Side-chain swaps in a minibinder against UPF0102 protein SAMN04487830_10365

The target is UPF0102 protein SAMN04487830_10365 from Eubacteriales, or possibly one domain of it.

Target sequence: MNSRKQGNDFEKLAANFLKTQGMTILKLNFYCKMGEVDIIAKDEEYLVFVEVKYRKSSAKGSGFEAVNFNKMRKISRVADYYMFSHHYSGDTNVRFDVVVIEEGHLKHLKNAFEYIPVC

Starting binder sequence: DYIEVTEATENSLTATTKKGITVTVEKSDPKITLIQLLKGLLAFAAYIDDKEPVIKATKTSIITDKDGNKYLVATAKDDKGKEVKAKLKL

Structure prediction before any mutation:
């Protein structure tokens, strides 16, 4: 099974978990011309863009919770596109979360990174 | 026929799934309630075992066994209508 197929399974797992936390799932695997984001959700007043990270426990490495700057920037551009095309106002509360899944362990990191403005 | 929490810390719950897989859910936000975390554990454990998404955690309750022990219980159904349950000793 290729890694892209496994990624989709973990994104469904993450979405299912977030629903149990009281969040409403708006989109899974949202793709647009600016890039992609794994989950778009609503959590009370927040429109939430979620990155799902996963790895097998046999992988060695540090920083598996971190999202690199290029990914943060792309997710910010996807947020801009989604909000514009779905008519969200400029005073909409926006949040960027990470769900980390490593064999048998799930951690939800609320507000894991900040919006990256257009330079 | 419960998934029973075997370890609880300030920020995490750990259980063994029905298929014997150890699972942990962890929060970073102190405002996440124990009820929410138990519901999350239930959903994670069910998916790890059977790849069945929990569609809705429909209720929580407190039960008391014959010895007077109290448990927080989360019950939900998967997408095939099968009941899944988890409990945490209070």

All structures and binding outcomes here are computed, not measured, with each outcome resting on an assessment of the predicted interface.

(1) V23A shortens Val23, in the binder's third strand, which grazes target Gly104. In this variant, predicted recognition of the target is intact. Alanine makes the same faint contact, so the two lost methyl groups probably contribute little. The starting design remains the incumbent.

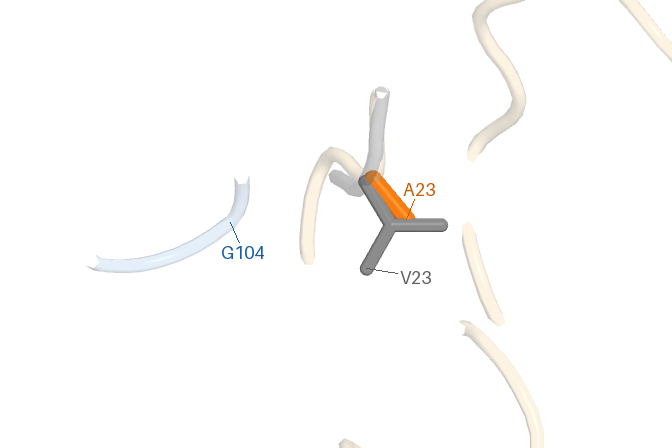
The V23A swap beside target Gly104, with the old side chain gray, the new one orange and target residues blue. In every panel, a dashed line is a polar contact in that particular model; only those that persist from model to model count as bonds in the text.

(2) I32V and F44I come together. Binder loop residue Ile32 brushes target Gln21 and Lys110, while Phe44, in the first helix, rests against target Leu13, Gly104, His105 and Leu106. Relative to the incumbent, the pair makes a far poorer predicted binder and is dropped. Val32 brushes only Gln21, and Ile44 meets Leu13, Phe17 and Leu106. Binder Glu26 and Ser28 lose hydrogen bonds to the backbone of target His108 and Lys110, respectively. Beta-branched isoleucine may fit this helical site badly, but neither swap is isolated.

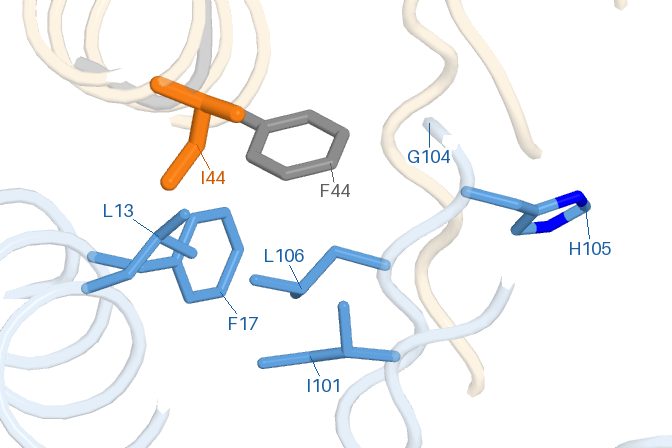
F44I with target Leu13, Phe17, Ile101, Gly104, His105 and Leu106.

(3) F44E replaces the same phenylalanine, and P53Q replaces a binder loop proline that skims target Asn16. Carrying both, the binder is predicted to interact far more weakly than the incumbent, which stands. No reliable binding arrangement emerges. Burying a carboxylate against the target's leucines is the likelier cause, although Gln53 may contribute.

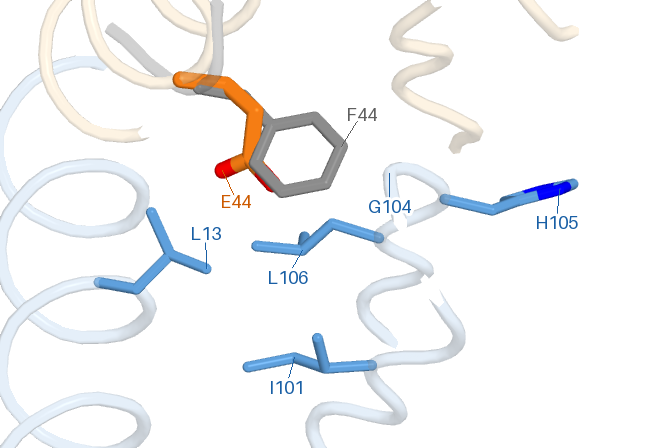
F44E with target Leu13, Ile101, Gly104, His105 and Leu106.

(4) V25F enlarges Val25, a residue of the binder's third strand that sits against target Phe17. In this variant, predicted recognition is much poorer, and the swap is rejected. The binder cannot be placed with confidence, suggesting that a space suited to valine has no room for a ring.

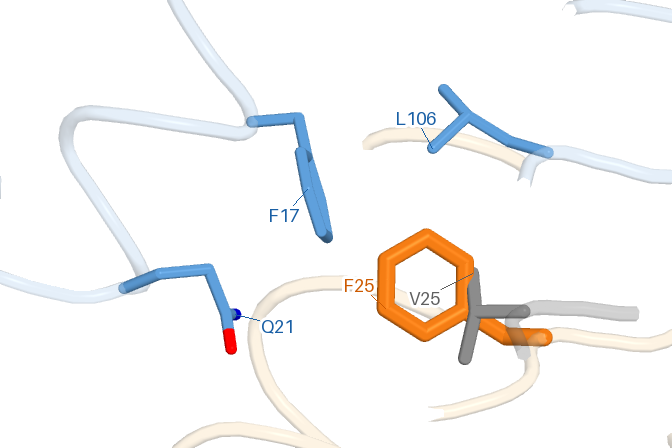
V25F with target Phe17, Gln21 and Leu106.

(5) V54H alters binder loop residue Val54, which lightly contacts target Asn16. Relative to the incumbent, it makes a much poorer predicted binder and is discarded. His54 hydrogen-bonds to target Lys19, and the binder shifts on the target. The new bond may come at the expense of a better overall fit.

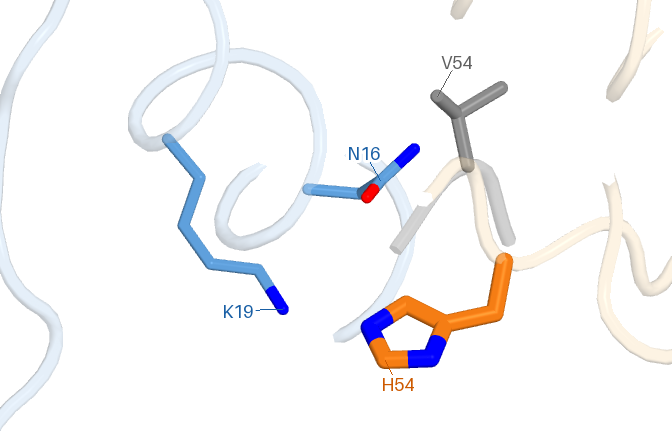
V54H with target Asn16 and Lys19.

(6) E26K reverses a charge in the binder's third strand. Glu26 forms a salt bridge with target Lys107 and lies against it, hydrogen-bonds to His105, and pairs its backbone with those of Leu106 and His108. Carrying E26K, the binder has a far weaker predicted interaction, so the incumbent stays. The modelled complex is too uncertain to assign contacts. Repulsion between the new lysine and target Lys107 is a plausible cause.

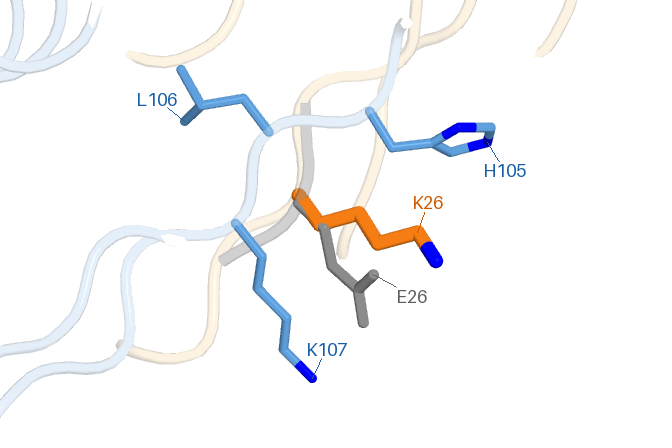
E26K with target His105, Leu106 and Lys107.

(7) I32T puts a smaller, polar residue in place of binder Ile32, which brushes target Gln21 and Lys110. In this variant, predicted recognition is better, and it becomes the incumbent. Thr32 only grazes Gln21, but nearby contacts rearrange. Binder Ser28 gives up contact with target Leu109 and its bond to the His108 backbone, instead bonding to the His108 side chain and nestling against His108 and Lys110. Binder Glu26 also loses its backbone bond to His108. The benefit may therefore be indirect, arising from how the loop settles.

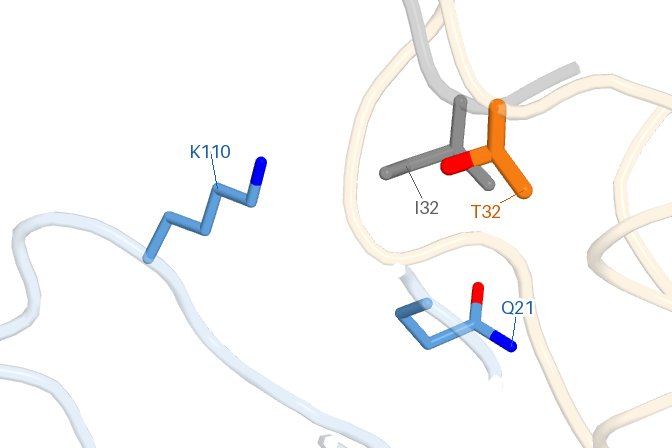
I32T with target Gln21 and Lys110.

(8) P53G removes the ring of binder Pro53, which skims target Asn16. Relative to the incumbent, it makes an equivalent predicted binder and is not adopted. Glycine skims Asn16 too, so proline's rigidity appears dispensable at this margin of the interface.

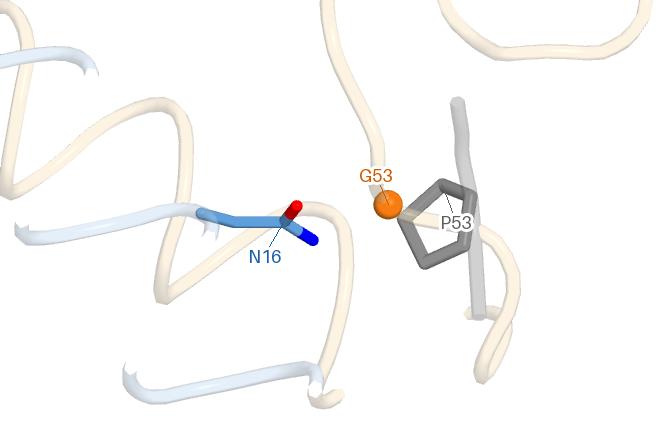
P53G beside target Asn16.

(9) E26I removes the charge of binder Glu26, which bridges to target Lys107, lies against it and pairs with the Leu106 backbone. Carrying E26I, the binder forms a predicted interaction that matches the incumbent's, and Glu26 is retained. Ile26 keeps the backbone pairing and packing without the salt bridge. Binder Ser28 returns to bonding with the target His108 backbone and loses its packing against His108 and Lys110. Set beside E26K, this suggests that avoiding positive charge matters more than supplying negative charge.

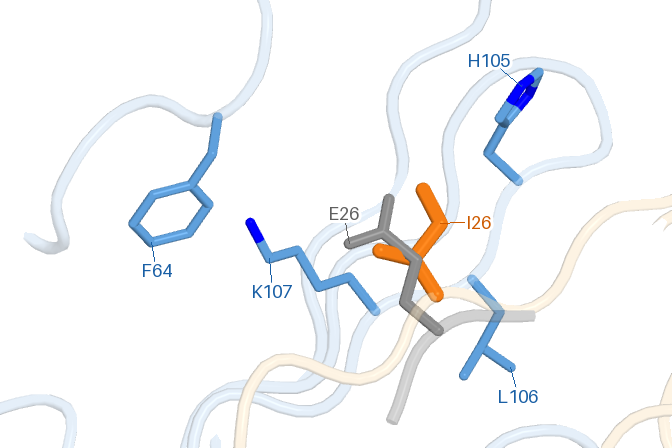
E26I with target Phe64, His105, Leu106 and Lys107.

(10) F44N replaces binder Phe44, which in the incumbent covers target Leu13, Ile101, Gly104, His105 and Leu106. In this variant, predicted recognition is far poorer, and the swap is set aside. No dependable docking is found. As a lone change, it implicates position 44 directly: a small polar amide probably cannot cover this largely hydrophobic patch.

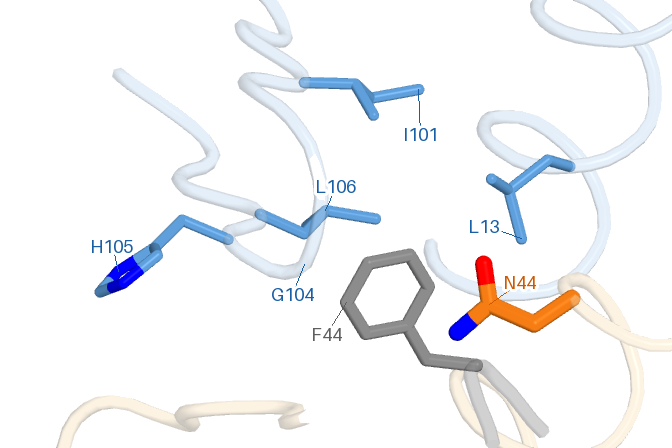
F44N laid onto the earlier design's pose, with target Leu13, Ile101, Gly104, His105 and Leu106.

(11) L37N and Y47F both fall in the binder's first helix. Leu37 grazes target Gln21, while Tyr47 lies against target Asp9 and Leu13 and hydrogen-bonds to the Asp9 backbone. Relative to the incumbent, the pair makes a better predicted binder, and both swaps are carried forward with I32T. Asn37 has no persistent target contact. Phe47 lacks the hydrogen bond but packs more widely, against Lys5, Asp9, Phe10 and Leu13. Losing the hydroxyl may let the ring sit more snugly, though the credit cannot be divided between the swaps.

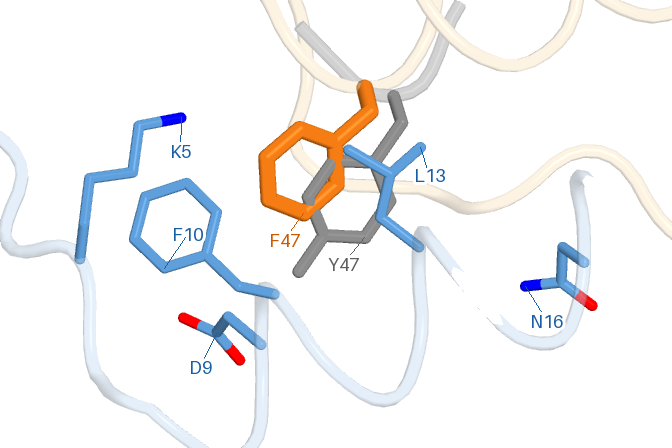
Y47F with target Lys5, Asp9, Phe10, Leu13 and Asn16.

(12) F44L changes the binder ring covering target Leu13, Ile101 and Gly104 through Leu106, while P53A changes the proline skimming target Asn16. Carrying both, the binder has a predicted interaction on a par with the incumbent's, and neither is kept. Leu44 packs only against Leu106, Ala53 makes no lasting contact, and binder Val23 now presses on target Gly104. Position 44 thus seems not to require a ring. Leucine is hydrophobic and suits a helix better than isoleucine does, which may explain the tolerance.

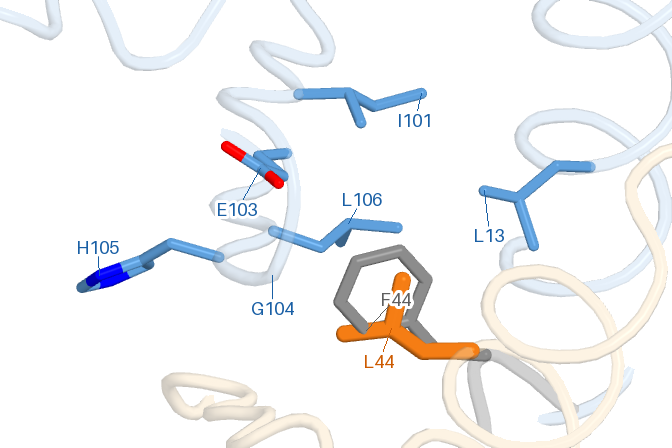
F44L with target Leu13, Ile101, Glu103, Gly104, His105 and Leu106.

(13) K19N replaces binder loop residue Lys19, which has no regular contact with the target. In this variant, predicted recognition is intact, and the incumbent is unchanged. Asn19 likewise stays clear, which probably explains the indifference. Binder Pro53 gains contact with target Lys12, to no evident benefit.

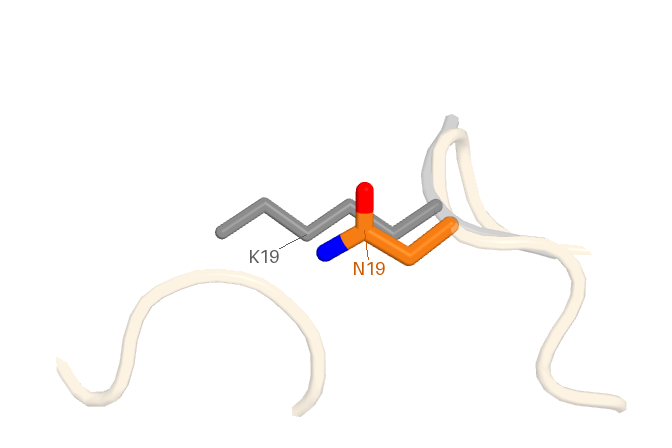
K19N, with no target residue close enough to be drawn.

(14) E52A trims binder Glu52, another loop residue without a stable target contact. Relative to the incumbent, it makes a comparable predicted binder and is not taken up. Ala52 just reaches target Asp9, apparently too lightly to matter.

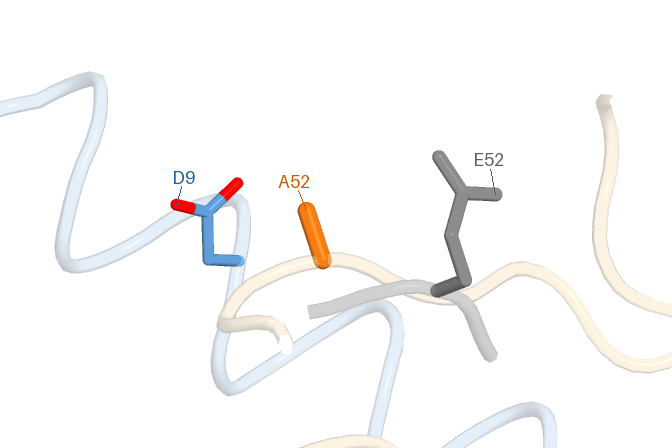
E52A beside target Asp9.

(15) S28D adds a charge at binder loop residue Ser28, which hydrogen-bonds to target His108 and nestles against His108 and Lys110. Carrying S28D, the binder forms a weaker predicted interaction than the incumbent, so serine stays. Asp28 bonds to the backbone of His108 and Lys110 and touches Leu109. Binder Glu26 regains its backbone bond to His108 and binder Lys27 bonds to target Gln21, while binder Phe44 loses target Ile101. The contacts do not readily explain the decline, but the added hydrogen bonds bring no net predicted gain.

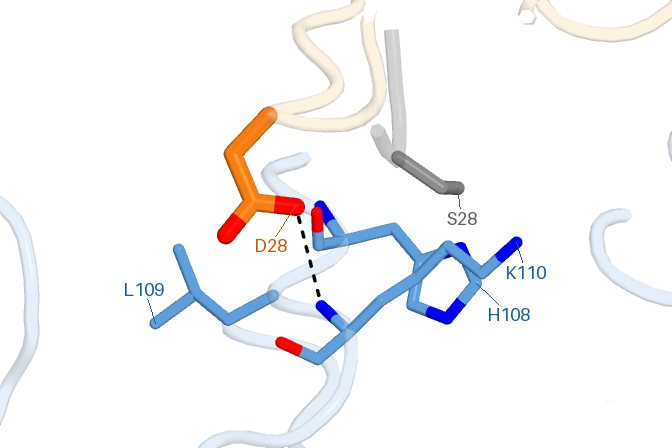
S28D, with the old binder laid onto the new pose, beside target His108, Leu109 and Lys110.

(16) F47P replaces the binder ring that lies against target Lys5, Asp9, Phe10 and Leu13. In this variant, predicted recognition is much poorer, and it is rejected. Pro47 holds no consistent contact, the binder shifts, and its Ser28 loses hold of target His108. Proline removes a broad packing surface and probably distorts the helix as well.

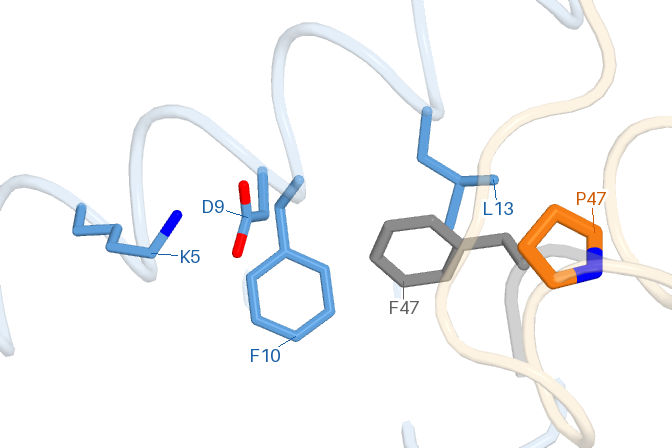
F47P with target Lys5, Asp9, Phe10 and Leu13.

(17) D29N neutralizes binder loop residue Asp29, which rests against target Lys110 in a salt bridge, and F47M replaces the same ring at position 47. Relative to the incumbent, the pair makes a far poorer predicted binder and is dropped. Asn29 merely brushes Lys110, Met47 meets only target Lys12 and Leu13, and binder Lys39 loses contact with target Thr20. The missing salt bridge, the narrower packing or both could be responsible.

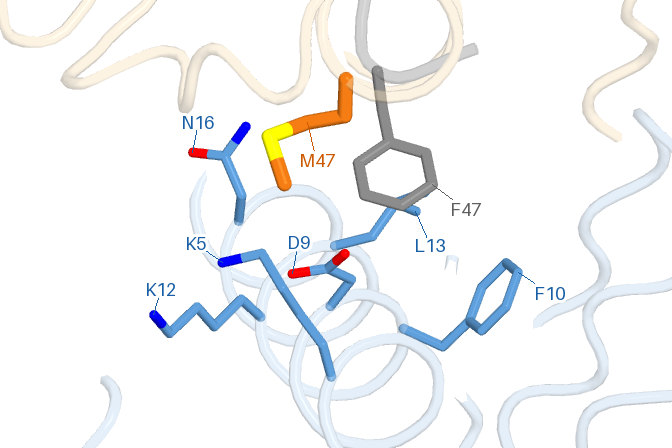
F47M with target Lys5, Asp9, Phe10, Lys12, Leu13 and Asn16.

The best design overall is variant 11, carrying I32T, L37N and Y47F. It is predicted to bind far better than the starting design, with a confidently modelled interface.

Final binder sequence: DYIEVTEATENSLTATTKKGITVTVEKSDPKTTLIQNLKGLLAFAAFIDDKEPVIKATKTSIITDKDGNKYLVATAKDDKGKEVKAKLKL

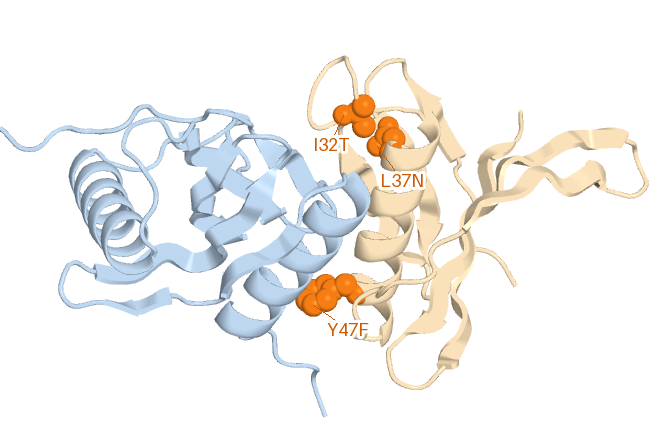
The whole final complex, with the target pale blue, the binder pale orange and side chains that differ from the start as orange spheres.

Against this target, the predictions favor a binder that pairs a strand with the target's backbone and lays hydrophobic side chains on the neighboring helix. Binder Thr24 and Glu26 supply the pairing, at target Gly104 and Leu106, while binder Gln36 and Lys39 add untested contacts at target Gln21 and Thr20. Binder position 25 suits compact valine against target Phe17. Position 44 wants a hydrophobic residue near target Leu106, either phenylalanine or, with Ala53, leucine. Position 47 does best with phenylalanine spanning target Lys5, Asp9, Phe10 and Leu13, a gain seen together with Asn37.

Elsewhere on the binder, the predictions favor glutamate or isoleucine at 26, serine at 28 and threonine at 32. Asp29 is worth keeping opposite target Lys110, although its role was never isolated. Positions 19, 23, 52 and 53 tolerate the single swaps tried. The predictions argue against a bulky ring at 25, positive charge at 26, aspartate at 28, polar residues at 44, proline at 47 and histidine at 54. Isoleucine at 44 and methionine at 47 are also suspect, though each appeared only alongside another swap.